The target was a bacterial transcriptional regulator of the XRE family.

Target sequence: MEKITKSSGNVFKDLGFKPEESAIYTLRAELMSNLRKTIREREWTQETAAKTLGIGQSRVSDLMRGKWEKFSLDMLITLATRAGKHIDITVT

Starting nanobody (VHH) sequence: QLQLVESGGGLVQAGGSLRLSCTASGSAEIMGWFRQGPGKEREFVAVIITDGGETYYVDSVKGRFTISRDNAKNTLYLQMNSLKSEDTAVYYCAAAKSFYSSFAYWGKGTRVTVSS

Co-folded model of the target and the binder:
Amino acid sequence: MEKITKSSGNVFKDLGFKPEESAIYTLRAELMSNLRKTIREREWTQETAAKTLGIGQSRVSDLMRGKWEKFSLDMLITLATRAGKHIDITVT
Amino acid sequence: QLQLVESGGGLVQAGGSLRLSCTASGSAEIMGWFRQGPGKEREFVAVIITDGGETYYVDSVKGRFTISRDNAKNTLYLQMNSLKSEDTAVYYCAAAKSFYSSFAYWGKGTRVTVSS
Repeated sequence: MEKITKSSGNVFKDLGFKPEESAIYTLRAELMSNLRKTIREREWTQETAAKTLGIGQSRVSDLMRGKWEKFSLDMLITLATRAGKHIDITVT
Repeated sequence: QLQLVESGGGLVQAGGSLRLSCTASGSAEIMGWFRQGPGKEREFVAVIITDGGETYYVDSVKGRFTISRDNAKNTLYLQMNSLKSEDTAVYYCAAAKSFYSSFAYWGKGTRVTVSS
């Protein structure tokens, strides 16, 4: 089970982004990193990853190359769930 | 303890180029460059997420500066082109081990002076 937890620290706040932007950017960055790690750990080819995640191979390539602007939070939650991850969000 | 050592600073004429390097003693989730000009607060310049290569730049350097990383050498770079006098600052390498933390690891900095 992968847990996403908001904390008092946030690298995007250190960069000067607005709080609402920092919250979204942090979650997107973490989900993309987790998906890439999952693909590498499971040794999926881009074809296997595409089938499992329900997206085209070009979109898998975008994920592996860090094209973060092409991935919304909604999409990343969907992809992580298809990869078998359980997403928990804590609001404090 | 993650240690960061910068190099590559110096004096350069406006319009010139310079490449900064930062050697890291270990891994981090995100690394970047910050700078502090005379009488100014420290500001973000560029960051890179180490495993996917996502990059973010402050607007004033977009198209002129490029952040990159050599995984084999555990070295972060900042290629600075078309330098302006406003780029004069001490440049710091920084790292965070989690997206949910602050940049907690800092180098001592390397000075860049851009002369007119």

Every structure and outcome described here was predicted by computation, and none was measured.

The first variant, A104L in the binder (numbered sequentially along each chain), was predicted to be tolerated, leaving the starting design as the baseline. Neither alanine nor leucine held a steady contact with the target, so the added hydrophobic bulk apparently had nothing to rest against.

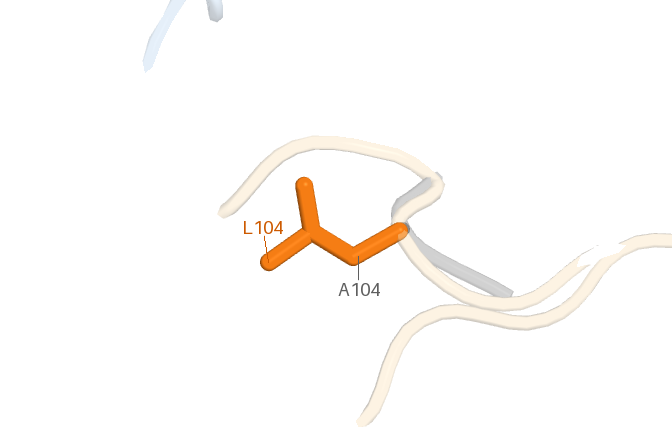
A104L is shown with the old side chain gray and the new one orange; target residues, blue in close-ups, are too distant to appear here. Only one of the repeated predictions is pictured each time, with dashes for its possible hydrogen bonds; the text follows the consensus of the predictions, so the two can differ.

A96Y gave a better predicted binder and became the baseline. Alanine had only grazed target Val11, whereas tyrosine packed against Val11 and Asp14 and hydrogen-bonded to the latter. The pose also shifted: binder Ser101 and Ser102 gained backbone hydrogen bonds to target Ser7, and binder Phe103 met target Ile4, while binder Phe99 and Tyr100 lost some packing. The benefit may have come from both the ring and this rearrangement.

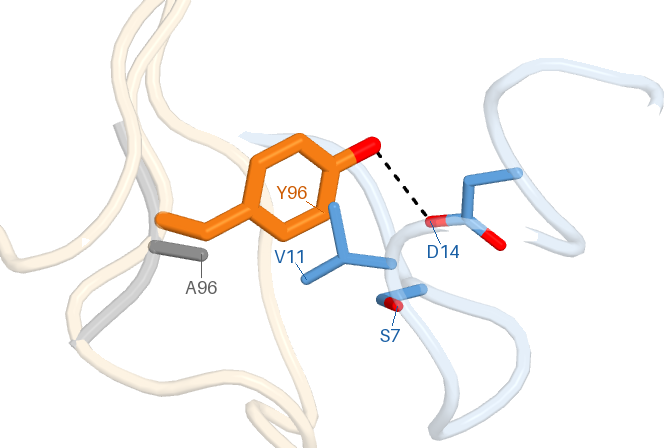
A96Y is shown with target Ser7, Val11 and Asp14.

E54D was inferior by the score and was dropped. The shorter acid kept the salt bridge to target Arg36 and the packing against Gly66 and Trp68, so the contacts did not explain the decline.

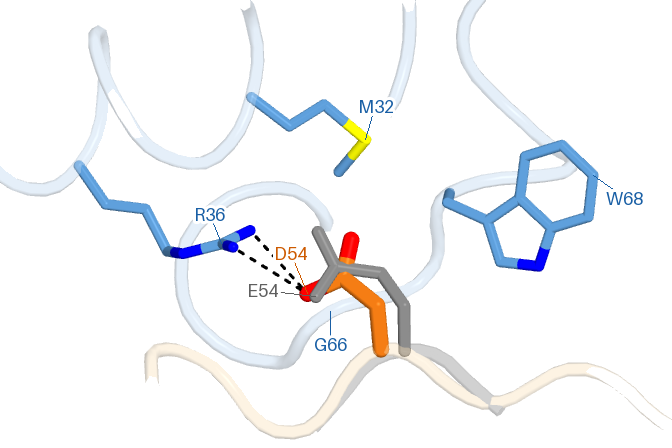
E54D is shown with target Met32, Arg36, Gly66 and Trp68.

Y100R was predicted to be advantageous and was carried forward. Like tyrosine, arginine lay against target Thr26 and Glu30, but it turned a hydrogen bond with Glu30 into a salt bridge. Its long side chain probably suited the site by preserving the packing while adding a complementary charge.

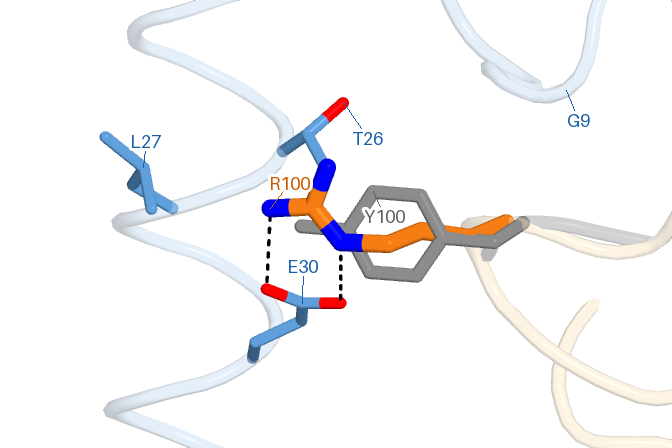
Y100R is shown with target Gly9, Thr26, Leu27 and Glu30.

Combining E54D with R100G produced a far poorer predicted binder. It could not be placed reliably on the target, so its contacts were unknown. Glycine removed the side chain that had paired with target Glu30, a plausible cause, although E54D had already been unfavorable alone.

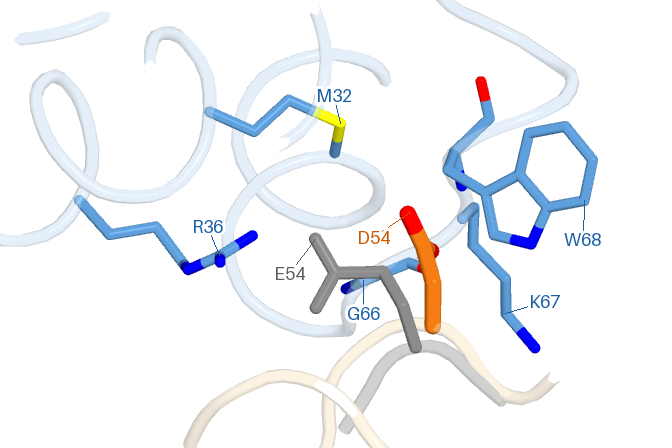
E54D is shown near target Arg36, Gly66 and Trp68, with the variant overlaid on the earlier design's pose.

S102G was predicted to be severely damaging. The hydrogen bond between this residue's backbone and that of target Ser7 survived, so no lost contact accounted for the result. Glycine may have made the binding loop more flexible and costlier to hold in shape.

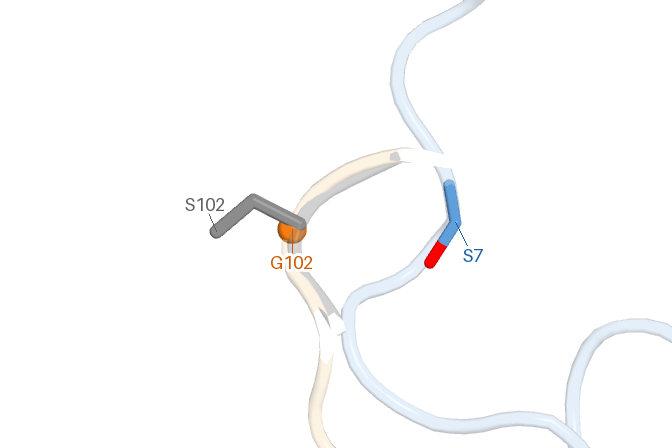
S102G is shown beside target Ser7.

The variant carrying Y96L and R100N was far inferior by the score, and its binding mode was uncertain. Leucine lacked the hydroxyl available for bonding to target Asp14, and asparagine lacked the charge that had complemented target Glu30. Either loss could have mattered, and this variant did not separate them.

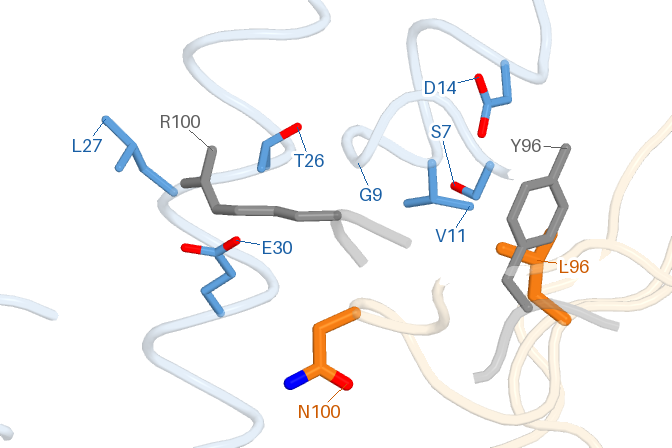
Y96L and R100N are shown with target residues including Val11, Asp14, Thr26 and Glu30.

R100N alone also made a far poorer predicted binder than the baseline. The short, neutral amide only brushed target Gly9 and Glu30, giving up the salt bridge and the packing against Thr26 and Glu30. Since neutral tyrosine had reached this patch, length probably mattered as well as charge.

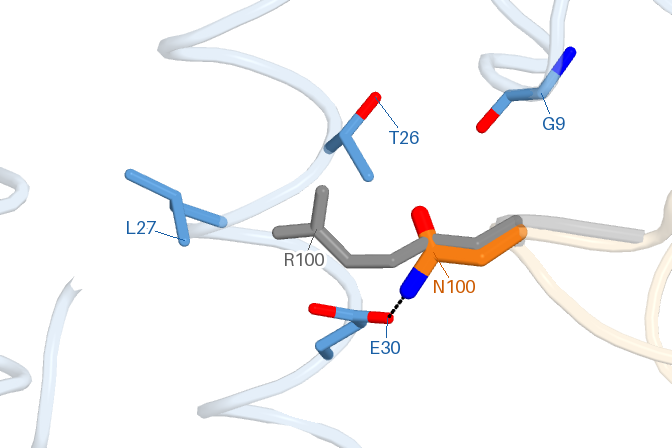
R100N is shown with target Gly9, Thr26, Leu27 and Glu30.

The charge reversal E54R was predicted to be highly damaging. Arginine stayed against target Trp68 and found a salt bridge with Glu69, but lost the one with Arg36. Hydrogen bonds from binder Asp51 to target Ser33 and from binder Gly52 to target Gly66 disappeared too. The new ion pair apparently could not compensate for disturbing this loop.

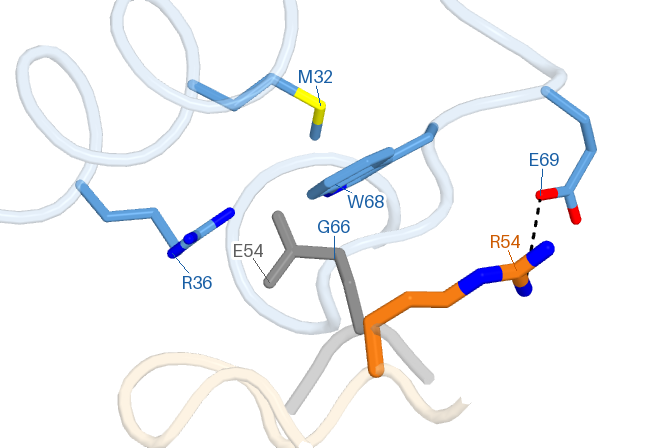
E54R is shown with target Met32, Arg36, Gly66, Trp68 and Glu69.

S98D was about level with the baseline by the score and was not retained. Both residues made only glancing contact with target Val11, which suggested that the new charge lay at the margin of the interface.

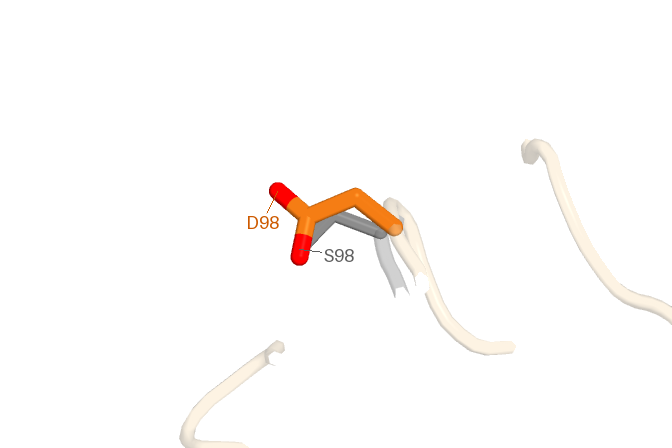
S98D is shown with no target residue near enough to draw.

E29Q was superior by the score and entered the baseline. Binder Glu29 had formed a salt bridge with target Lys37 in the starting design, but by this stage it merely skimmed target Ser33, as did glutamine. The contacts offered no clear reason why removing the charge helped.

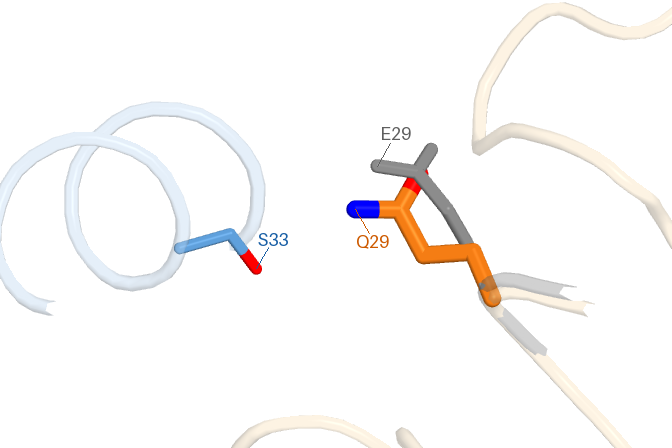
E29Q is shown beside target Ser33.

Together, Y96W and A104I yielded a better predicted binder, and both were kept. Tryptophan preserved the contacts with target Val11 and Asp14, including the hydrogen bond, and its larger ring also reached Leu15. Position 104, out of contact when leucine was tried, by now shared a backbone hydrogen bond with target Thr5; isoleucine kept it and added packing against Ser7 and Asp14. Binder Phe99 also gained packing against target Val11 and Ser33. Fuller surface burial probably helped, but neither substitution could be credited alone.

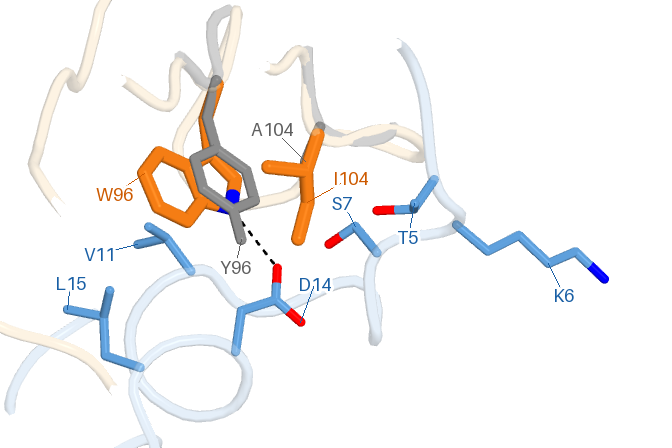
Y96W and A104I are shown with target Thr5, Lys6, Ser7, Val11, Asp14 and Leu15.

With E54H, the design became a poorer predicted binder. Histidine hydrogen-bonded to target Trp68 and the backbone of Gly66 but gave up the salt bridge with Arg36, and some packing was lost elsewhere. Although binder Asp51 gained a salt bridge with target Arg40, the result suggested, as E54R had, that an acid facing Arg36 was hard to replace.

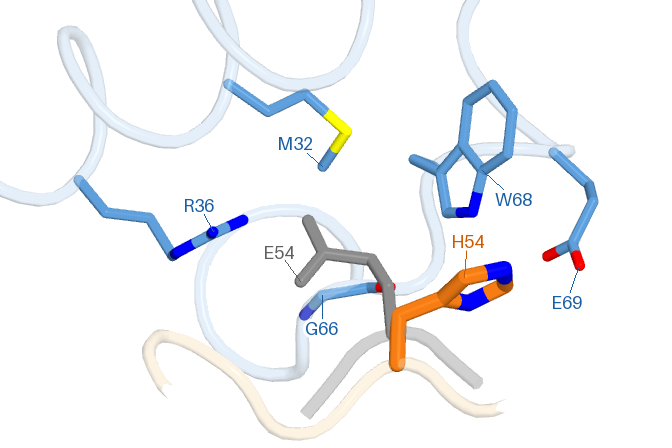
E54H is shown with target Met32, Arg36, Gly66, Trp68 and Glu69.

Y105W was predicted to be tolerated, and the baseline stayed unchanged. Either ring rested against target Ile4. The larger one found no additional partner, and binder Gln1 lost its own contact with that residue.

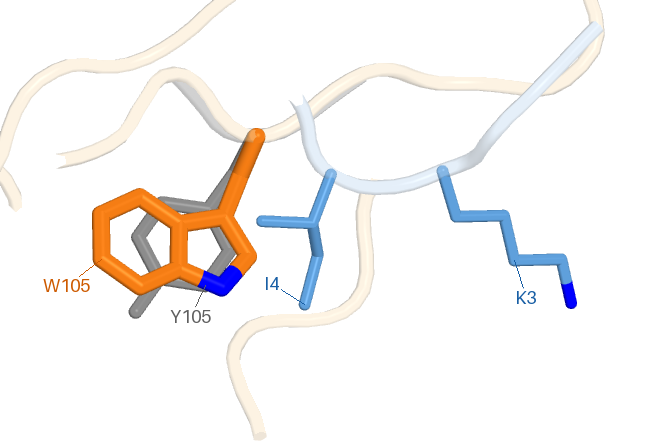
Y105W is shown with target Lys3 and Ile4.

By the score, F99R was far inferior. Arginine retained the backbone hydrogen bond to target Val11 and the packing against Val11 and Ala29, but lost Glu30 and Ser33. It formed no salt bridge with Glu30, so it probably brought an unpaired charge into a partly nonpolar site that the phenyl ring had filled well.

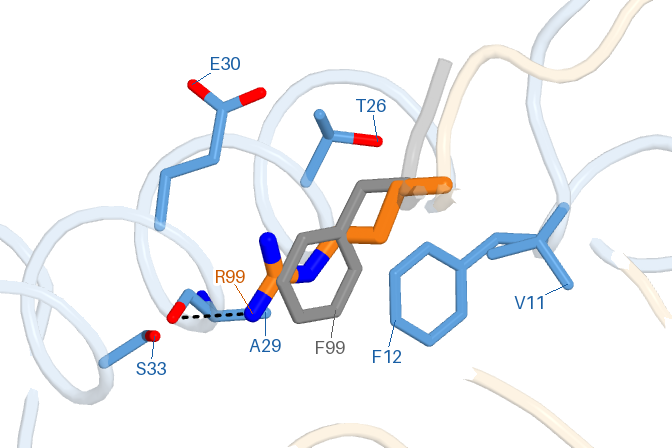
F99R is shown with target Val11, Phe12, Thr26, Ala29, Glu30 and Ser33.

The pairing of W96A and F103L was predicted to be strongly damaging. Alanine still touched target Val11 but lost Asp14 and Leu15, and binder Phe99 lost its packing against target Val11 and Ser33. Leucine at 103 kept the contact with target Ile4. This pointed toward the missing tryptophan as the main cause, though the two substitutions were not tested separately here.

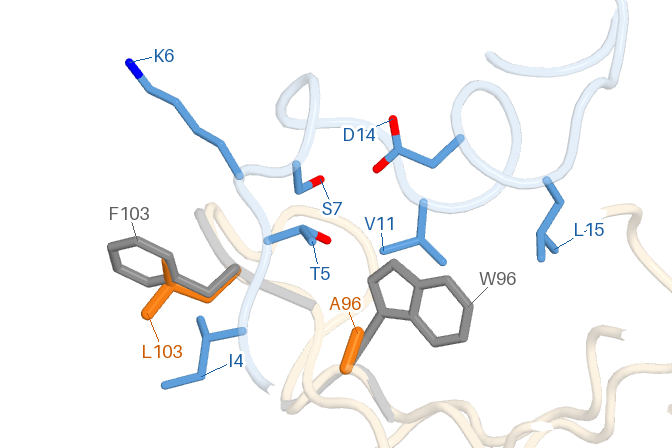
W96A and F103L are shown with target residues including Ile4, Val11, Asp14 and Leu15.

E54D, tried again on the current baseline, was predicted to be advantageous and was adopted. Aspartate kept the salt bridge with target Arg36 and the packing against Gly66, but no longer lay against Trp68. These contacts did not explain the gain. The same substitution had been unfavorable before Y100R, E29Q, Y96W and A104I were present, so the preferred length of the acid seemed to depend on the rest of the binder.

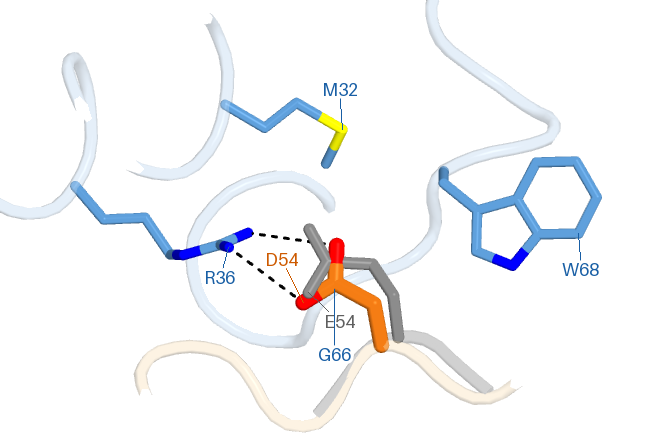
E54D is shown among target Met32, Arg36, Gly66 and Trp68.

F99L gave a poorer predicted binder and was set aside. Leucine kept the backbone hydrogen bond to target Val11 and the packing against Ala29 and Glu30, but traded packing against Val11 and Ser33 for Phe12. Hydrophobicity alone seemed insufficient, with the broad, flat ring spanning this site better.

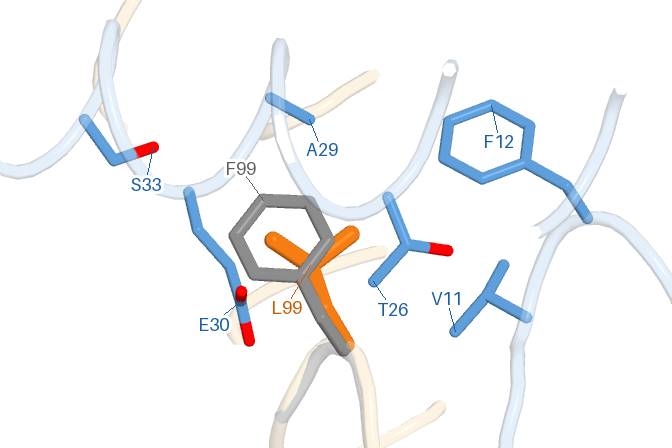
F99L is shown with target Val11, Phe12, Thr26, Ala29, Glu30 and Ser33.

The best design overall carried E29Q, E54D, A96W, Y100R and A104I relative to the start. It was a far better predicted binder than the starting nanobody, and its interface was modelled with confidence.

Final sequence: QLQLVESGGGLVQAGGSLRLSCTASGSAQIMGWFRQGPGKEREFVAVIITDGGDTYYVDSVKGRFTISRDNAKNTLYLQMNSLKSEDTAVYYCAAWKSFRSSFIYWGKGTRVTVSS

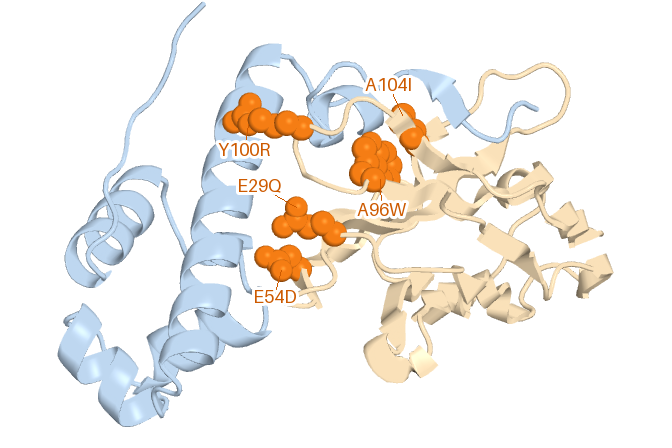
The whole final complex is shown with the target pale blue, the binder pale orange and the side chains that differ from the start as orange spheres.

The predictions favored a binder that covered the target's Val11, Asp14 and Leu15 patch with a large aromatic hydrogen-bond donor at position 96, and bridged from target Val11 to the helix bearing Ala29, Glu30 and Ser33 with phenylalanine at 99. They also favored matched charges: arginine at 100 facing target Glu30, and an acid at 54 facing target Arg36, its best length depending on context. Binder residues 101 to 106 held the target's N-terminal stretch through backbone hydrogen bonds and packing, with serine preferred to glycine at 102 and isoleucine at 104 favored in combination with Trp96. Binder Asp51 also paired with target Arg36, binder Phe34, Phe44 and Val47 surrounded target Leu15, and binder Tyr56 met target Phe12 and Trp68, though none of these was varied. The predictions argued against arginine or histidine at 54, arginine or leucine at 99, a short neutral residue at 100, glycine at 102 and a return to alanine at 96.